# Substitutions in a minibinder against a SpoIIAA-like protein

The target was a SpoIIAA-like protein from Maricaulis, possibly a single domain of it. Its site comprised two neighboring stretches of loop and helix, mixing hydrophobic and charged side chains. All structures and effects described here were computed, and no binding was measured.

Target sequence: MRHTIEFDHENKWVLTRFRGPLLIDEAVALLKTSVSFPEWSPAWDRIIDYSDGLLGDLDVEAVQRGKVALGEVLSAAYGGKPTLSAQVCADPIKLPLIKYWIGLGDGDYPAGLKLFDSIAEAQAWILASRAAR

Starting minibinder, 93 residues: NLGIKELAKLIDDLLDKLKKKLSKIKSKEDRKKFIKRMIKIAKEIRKKVKKKGDKKLYKAIQFIIIFLFSAKENFDEKDFKKFIKSIRKYLKN

Folding the sequences together gives this model.
Amino acid sequence: MRHTIEFDHENKWVLTRFRGPLLIDEAVALLKTSVSFPEWSPAWDRIIDYSDGLLGDLDVEAVQRGKVALGEVLSAAYGGKPTLSAQVCADPIKLPLIKYWIGLGDGDYPAGLKLFDSIAEAQAWILASRAAR
Amino acid sequence: NLGIKELAKLIDDLLDKLKKKLSKIKSKEDRKKFIKRMIKIAKEIRKKVKKKGDKKLYKAIQFIIIFLFSAKENFDEKDFKKFIKSIRKYLKN
């Protein structure tokens, strides 16, 4: 699989990196993996890095369907408990897609869905958000 | 019956119209109405590009349509200028 998942057990976040063409079914499968490993709990948050992802095969309808499918996975896993999802992308051609994705209703994504230019900023945001609770 | 060069020009003309008009519209309601018209035009161009099978133009018009959906709900001038520059560079290469 060209996309990667990294589990940070100390900080309790999953880092997903897209590499190459991104399909909604792959994104759904990666999310399921990120919330189904033995050490997982609702305390785990997610970082999604699009820096090497190719998003040109996604249309608006695919993004809308993807939001529903991914939201169902998160709803089942978190049961309405708050969770943080940091999106990482600095590429201006990709940003409208990710901003559109973020702006689609938050009913299946608890508050804490935010966009960053880098993984380091995303990590800092998660740590700061946890400290402010 | 439009060829690939004519379709590329339609996309370029769409980008020109967005560049000339979108940031000058100050009313959120008027901007949404303008964007809705541009989405209709962009979707018609997409149909023609898909029929011709040009993958680069198809990806470009897909990015433009997604930009329009995003800007309809939340327009940001800085993001808009960066997007226009990037999509034109993408089309040149």
């Amino acid at each position: 699989m060209r996309h990667t998942i990294e589990f940070d057990h100390e900080n309790k976040w999953v880092l997903t990196r897209f590499r190459g063409p991104l399909l909604i079914d792959e994104a759904v499968a990666l999310l399921k993996t990120s919330v189904s490993f033995p050490e997982w709990s609702p305390a785990w948050d997610r970082i999604i890095d699009y820096s090497d992802g190719l998003l040109g095969d996604l249309d608006v309808e695919a993004v809308q369907r993807g939001k529903v499918a991914l939201g169902e996975v998160l709803s089942a896993a978190y049961g309405g408990k708050p969770t943080l999802s940091a999106q990482v992308c600095a590429d201006p051609i990709k940003l409208p897609l990710i901003k559109y994705w973020i702006g689609l209703g938050d009913g299946d994504y608890p508050a804490g869905l935010k966009l960053f230019d880098s993984i380091a900023e995303a990590q800092a945001w998660i740590l700061a958000s946890r400290a402010a609770r | 019956n439009l060829g690939i060069k004519e379709l590329a020009k339609l996309i370029d003309d769409l980008l020109d119209k967005l560049k000339k008009k979108l940031s000058k519209i100050k009313s959120k309601e008027d901007r949404k109405k303008f964007i809705k018209r541009m989405i209709k035009i962009a979707k018609e161009i997409r149909k023609k590009v898909k029929k011709k099978g040009d993958k680069k133009l198809y990806k470009a018009i897909q990015f433009i349509i997604i930009f329009l959906f995003s800007a309809k709900e939340n327009f940001d001038e800085k993001d808009f200028k960066k997007f226009i520059k990037s999509i034109r560079k993408y089309l040149k290469n």

One stretch of the target ran from Leu55 to Val60, and the other from Pro92 to Tyr100. The binder's third helix reached both, while its fourth lay against the second. Each variant was built on and compared with the baseline, the best design up to that point.

## 1. Position 83

Changing phenylalanine 83 to methionine was predicted to weaken binding greatly. In the binder's fourth helix, Phe83 had rested against the target's Ile93 and Pro96. Methionine kept the hydrophobic character, yet the variant could not be placed reliably on the target. Aromatic faces pack well against proline rings, and a flexible chain may have been a poor replacement.

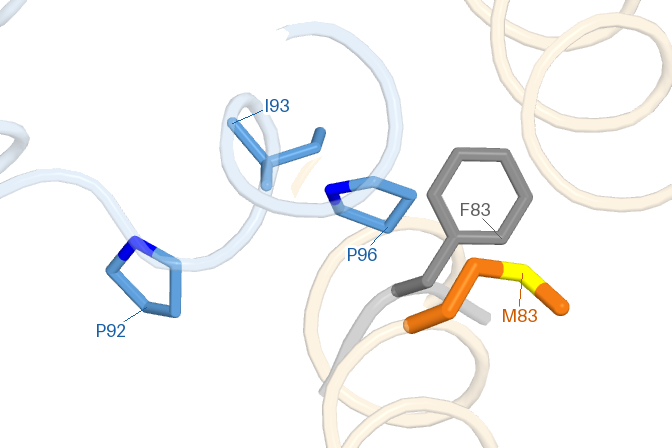
Phenylalanine 83 to methionine near target Pro92, Ile93 and Pro96, with the old side chain gray, the new one orange and target residues blue. Here and below, any dashes link polar atoms that lie close in one sampled model; the text goes by what most predictions agree on, which may be fewer bonds.

## 2. Position 87

With isoleucine 87 changed to arginine, the design was expected to be a much weaker binder. Its Ile87, a turn beyond Phe83, had also covered target Ile93. No dependable complex emerged, plausibly because a charged group is costly to bury against a hydrocarbon side chain.

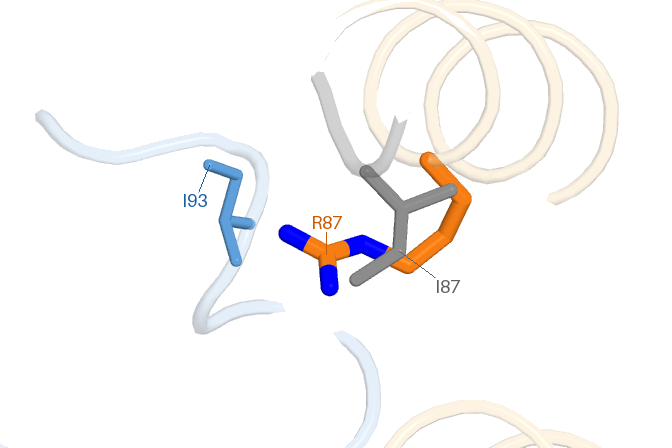
Isoleucine 87 to arginine beside target Ile93.

## 3. Positions 62, 69, 70 and 83

This variant changed glutamine 62 to arginine, phenylalanine 69 to methionine, serine 70 to methionine and phenylalanine 83 to methionine, and was predicted to weaken binding sharply. The binder's Gln62 had touched target Asp59, its Phe69 had met target Val60 and Tyr100, and its Ser70 had met target Pro96 and Tyr100. The new arrangement was uncertain. Methionine 83 had been damaging alone, so little could be inferred about the other substitutions.

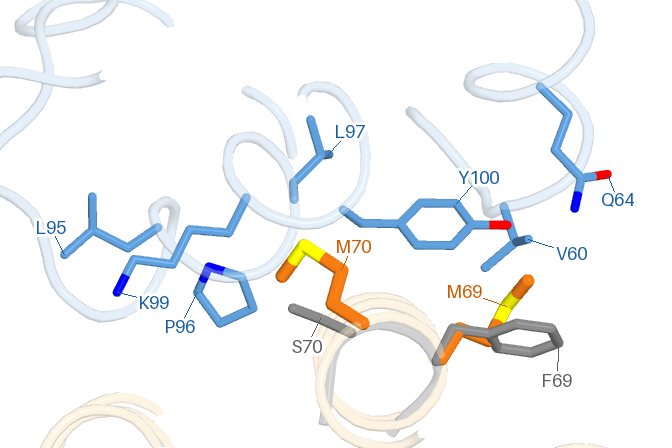
Serine 70 to methionine and phenylalanine 69 to methionine, laid onto the baseline pose near target Val60, Pro96, Lys99 and Tyr100.

## 4. Positions 62, 69, 83 and 86

Glutamine 62 to lysine, phenylalanine 69 to leucine, phenylalanine 83 to isoleucine and serine 86 to isoleucine together gave a much weaker predicted binder. The binder's Ser86 had only grazed target Pro92 and Ile93. The variant found no convincing placement. Losing aromatic rings from both interface helices was a possible cause, though no substitution was isolated.

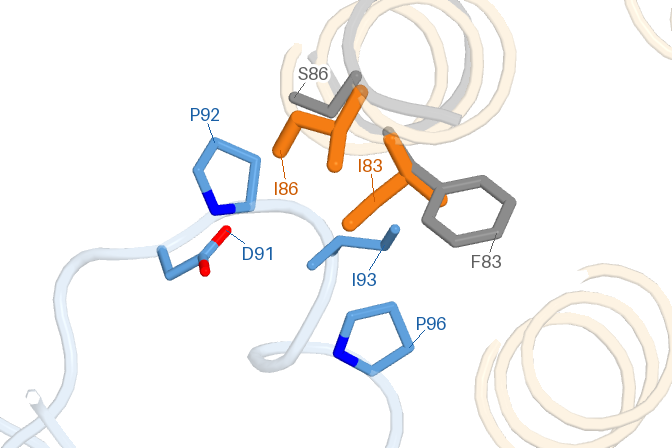
Phenylalanine 83 to isoleucine and serine 86 to isoleucine, laid onto the baseline pose near target Pro92, Ile93 and Pro96.

## 5. Position 69

On its own, phenylalanine 69 to methionine was predicted to weaken binding substantially. The binder's Met69 still reached target Val60 and Tyr100, and its Ser86 gained contact with target Ile93. However, binder Phe63 lost target Gly56, and binder Ser70 lost target Tyr100. The ring may therefore have helped seat the whole third helix.

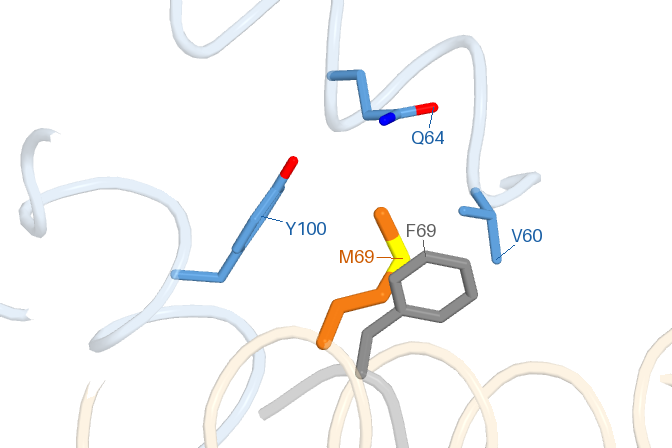
Phenylalanine 69 to methionine among target Val60, Gln64 and Tyr100.

## 6. Position 69

A much weaker binder was expected from phenylalanine 69 to isoleucine. No reliable binding mode remained. Isoleucine is hydrophobic but shorter and branched, and probably could not reproduce the ring's broad contact with target Val60 and Tyr100.

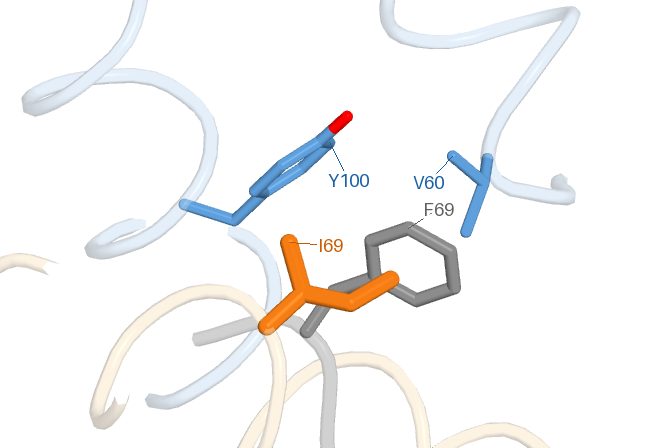
Phenylalanine 69 to isoleucine beside target Val60 and Tyr100.

## 7. Position 90

Tyrosine 90 to isoleucine was predicted to weaken binding severely. Near the end of the binder's fourth helix, Tyr90 had helped enclose target Ile93. The variant's placement was unresolved, suggesting that the ring's size or reach mattered more than hydrophobicity alone.

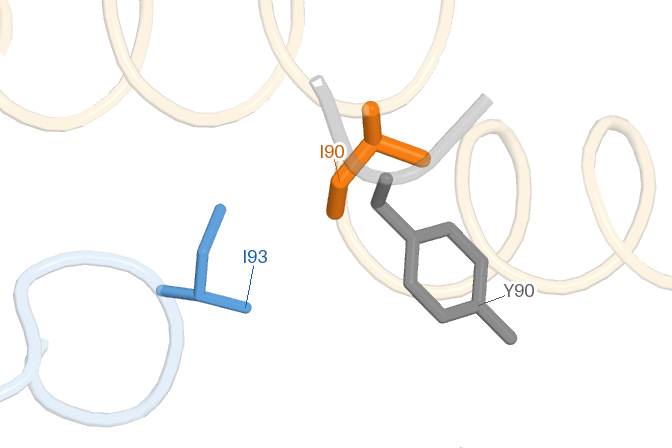
Tyrosine 90 to isoleucine beside target Ile93.

## 8. Positions 63, 69, 83 and 86

Combining phenylalanine 63 to leucine, phenylalanine 69 to methionine, phenylalanine 83 to isoleucine and serine 86 to aspartate was expected to give a far weaker binder. The binder's Phe63 had bridged the two stretches of the site, touching target Leu55, Gly56 and Ile93. No trustworthy complex was obtained. Since methionine 69 had already been harmful alone, the others' contributions remained unclear.

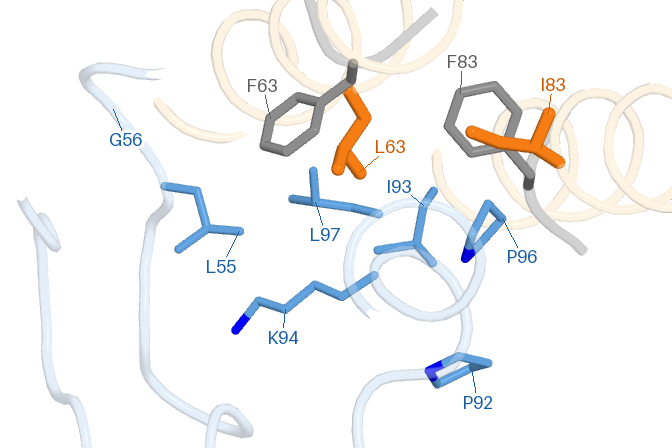
Phenylalanine 63 to leucine and phenylalanine 83 to isoleucine near target Leu55, Gly56, Ile93 and Pro96.

## 9. Position 69

Changing phenylalanine 69 to aspartate was predicted to weaken binding greatly, and left the docking uncertain. Aspartate removed the ring and offered a small, charged group to target Val60 and Tyr100, presumably giving up packing while adding a cost for shedding water.

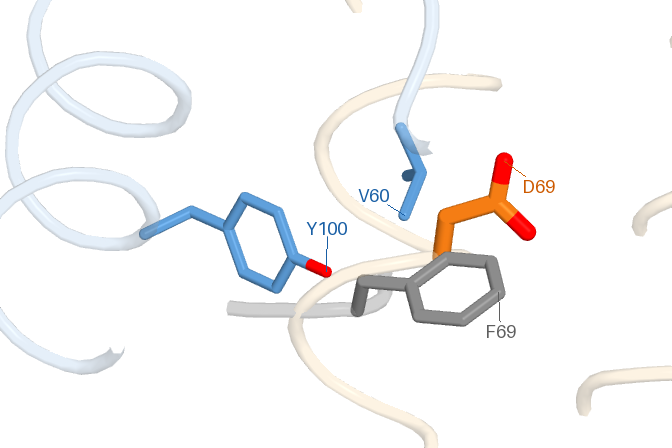
Phenylalanine 69 to aspartate beside target Val60 and Tyr100.

## 10. Position 86

Serine 86 to methionine produced a much weaker predicted binder. Serine's faint contact with target Pro92 and Ile93 might have suggested space to fill, but the variant had no well-defined position on the target. The longer side chain may have crowded that loop.

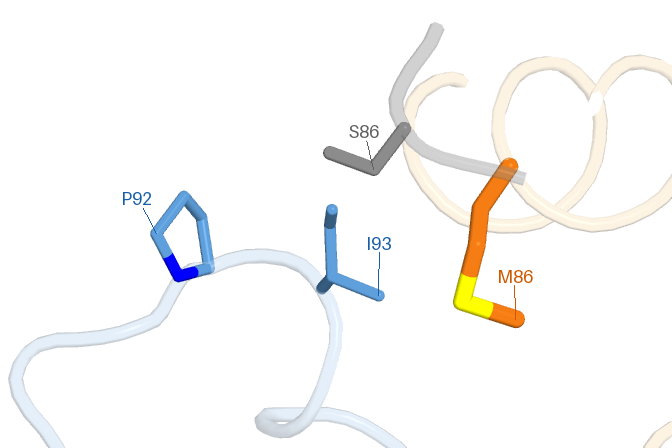
Serine 86 to methionine beside target Pro92 and Ile93.

## 11. Positions 46, 63, 69 and 70

Arginine 46 to methionine, phenylalanine 63 to alanine, phenylalanine 69 to tyrosine and serine 70 to asparagine were together predicted to weaken binding sharply. Arg46, in the binder's second helix, had only brushed target Asp59. The complex could not be modelled with confidence. Alanine 63 removed most of a central side chain, so this variant did not settle whether tyrosine could serve at binder position 69.

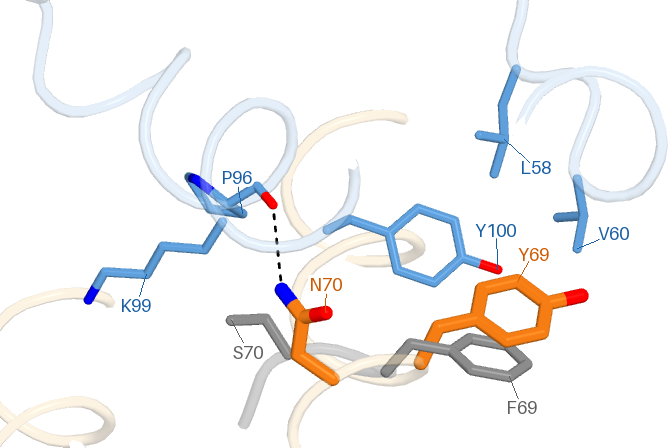
Serine 70 to asparagine and phenylalanine 69 to tyrosine near target Val60, Pro96, Lys99 and Tyr100.

## 12. Position 69

With phenylalanine 69 changed to valine, the design was expected to be a far weaker binder. Its Val69 kept contact with target Val60 and Tyr100, and its Ser86 gained target Ile93. Along the binder's third helix, however, Lys59, Gln62 and Ser70 stopped packing against target Gly56, Asp59 and Tyr100, respectively. As with methionine, reaching the same partners apparently did not replace the ring's support.

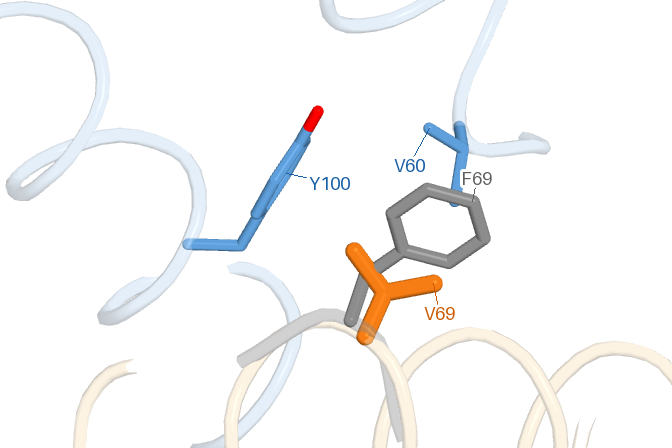
Phenylalanine 69 to valine beside target Val60 and Tyr100.

## 13. Position 63

Phenylalanine 63 to glutamine was predicted to weaken binding considerably. The variant lacked a credible bound arrangement. A flexible, polar side chain probably fitted less well than a flat ring between target Leu55, Gly56 and Ile93.

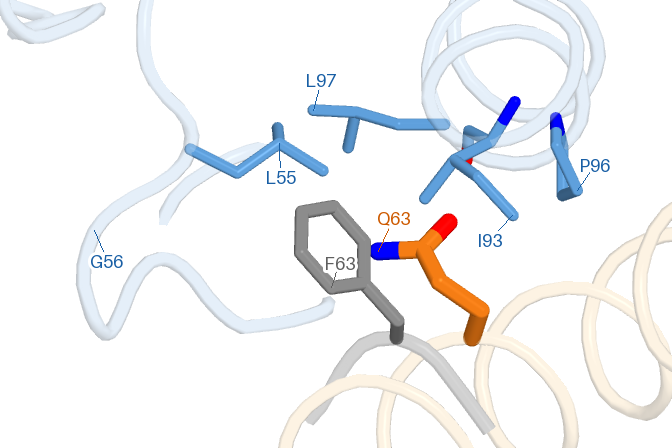
Phenylalanine 63 to glutamine near target Leu55, Gly56 and Ile93.

## 14. Position 59

Lysine 59 to isoleucine was predicted to strengthen binding greatly, and the variant became the baseline. In the binder's third helix, Lys59 had lain against target Gly56 and formed a salt bridge with target Asp57. Isoleucine kept the glycine contact and gave up the bridge, so the contacts alone did not explain the gain. Possibly a compact hydrophobic group covered the exposed glycine backbone better, while a salt bridge competing with water had contributed little.

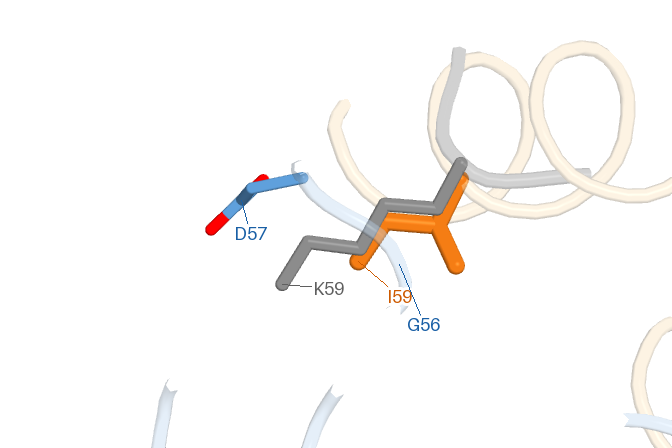
Lysine 59 to isoleucine beside target Gly56 and Asp57.

## 15. Position 63

On the new baseline, phenylalanine 63 to histidine was expected to give a much weaker binder. Histidine retained the contacts with target Leu55, Gly56 and Ile93 and added a hydrogen bond to that isoleucine's backbone. The binder's Ser86 also gained target Pro92, but its Gln62 and Ile66 both lost target Asp59. In this setting, the hydrogen bond seemed not to compensate for poorer packing nearby.

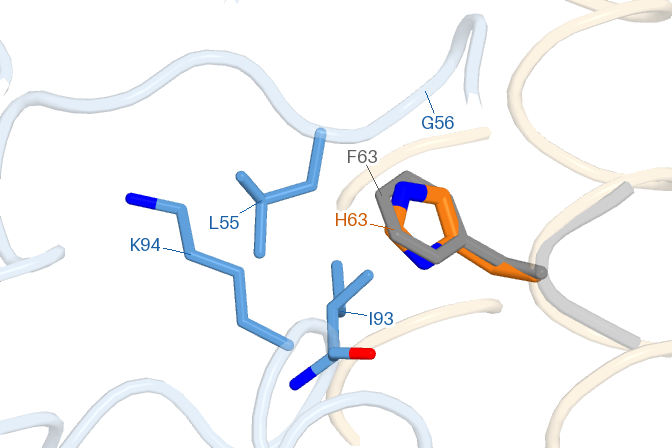
Phenylalanine 63 to histidine near target Leu55, Gly56, Ile93 and Lys94.

## 16. Positions 63, 67, 70 and 73

Together, phenylalanine 63 to histidine, phenylalanine 67 to methionine, serine 70 to aspartate and glutamate 73 to methionine were predicted to strengthen binding. All were carried into the baseline alongside Ile59.

The binder's His63 again hydrogen-bonded to the backbone of target Ile93 and now also touched target Lys94. Its Met67 preserved the contact with target Pro96. Its Asp70 kept serine's partners and added a salt bridge to target Lys99. Binder Glu73 had made no consistent contact, whereas Met73 lay against target Tyr100 and Gly103. Binder Gln62 also gained a hydrogen bond to the backbone of target Gly56.

Histidine had been harmful alone, so its effect evidently depended on its companions or was outweighed by them. Charge pairing and extended hydrophobic coverage were both plausible benefits, but neither was isolated.

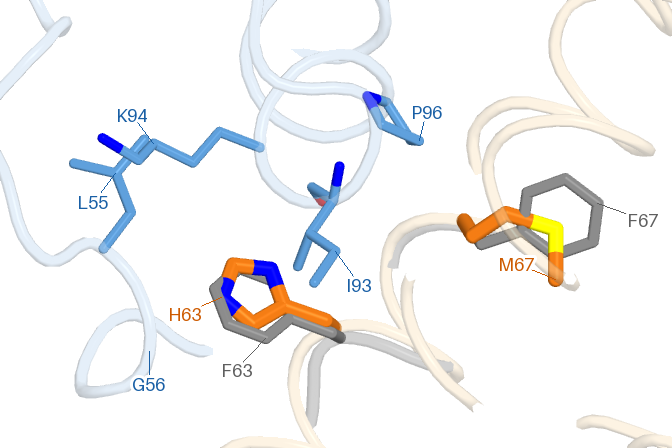
Phenylalanine 63 to histidine and phenylalanine 67 to methionine near target Leu55, Gly56, Ile93, Lys94 and Pro96.

## 17. Positions 55, 58, 62 and 66

Lysine 55 to alanine, tyrosine 58 to phenylalanine, glutamine 62 to asparagine and isoleucine 66 to leucine were jointly predicted to weaken binding greatly. The binder shifted, bringing its Phe58 onto target Pro96, whereas tyrosine had skimmed target Gly56. Alanine removed the salt bridge to target Asp57. Asparagine lost glutamine's contacts with target Gly56 and Asp59, only grazing target Ile93 and Leu97. Leucine kept target Leu97 but lost Asp59.

The binder's Ile59 and His63 also left target Gly56, and the histidine's backbone hydrogen bond disappeared. These substitutions seemed collectively to loosen the hold on the target's Gly56 loop.

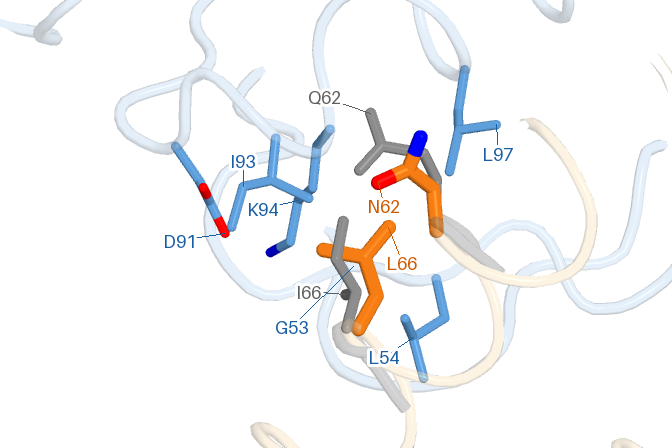
Isoleucine 66 to leucine and glutamine 62 to asparagine near target Ile93, Lys94 and Leu97, with the old binder laid onto the new pose.

## What the predictions favored

Variant 16 was the best design, with a confidently modelled interface and much stronger predicted binding than the start. It carried Ile59, His63, Met67, Asp70 and Met73.

Final sequence: NLGIKELAKLIDDLLDKLKKKLSKIKSKEDRKKFIKRMIKIAKEIRKKVKKKGDKKLYIAIQHIIIMLFDAKMNFDEKDFKKFIKSIRKYLKN

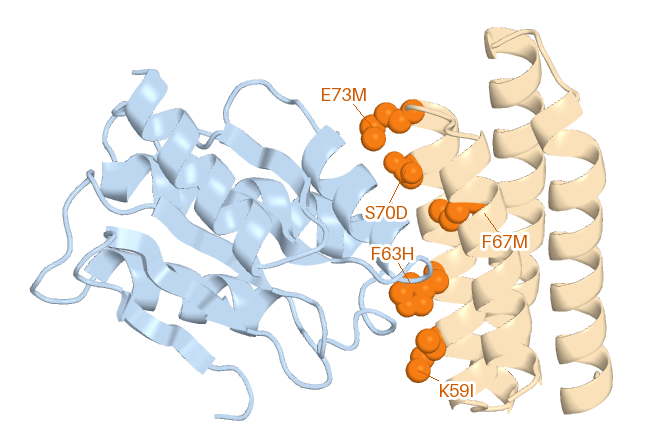
The final complex, with the target pale blue, the binder pale orange and side chains that differ from the start as orange spheres.

The predictions favored hydrophobic enclosure of target Ile93 and Pro96 by binder Phe83, Ile87 and Tyr90, with a small serine at binder position 86. Target Val60 and Tyr100 were best served by binder Phe69. Beside target Gly56, isoleucine was preferred to lysine at binder position 59. Binder position 63 suited a flat ring, either phenylalanine or, in company with Met67, Asp70 and Met73, histidine.

The best design also paired its Asp70 and Asp79 with target Lys99 and its Lys55 with target Asp57, and held the Gly56 loop through its Gln62 and Ile66, although none of these was tested singly. The predictions argued against giving up the rings at binder positions 63, 69, 83 and 90, placing charge at 69 or 87, adding bulk at 86, and changing several contacts with the target's Gly56 loop at once.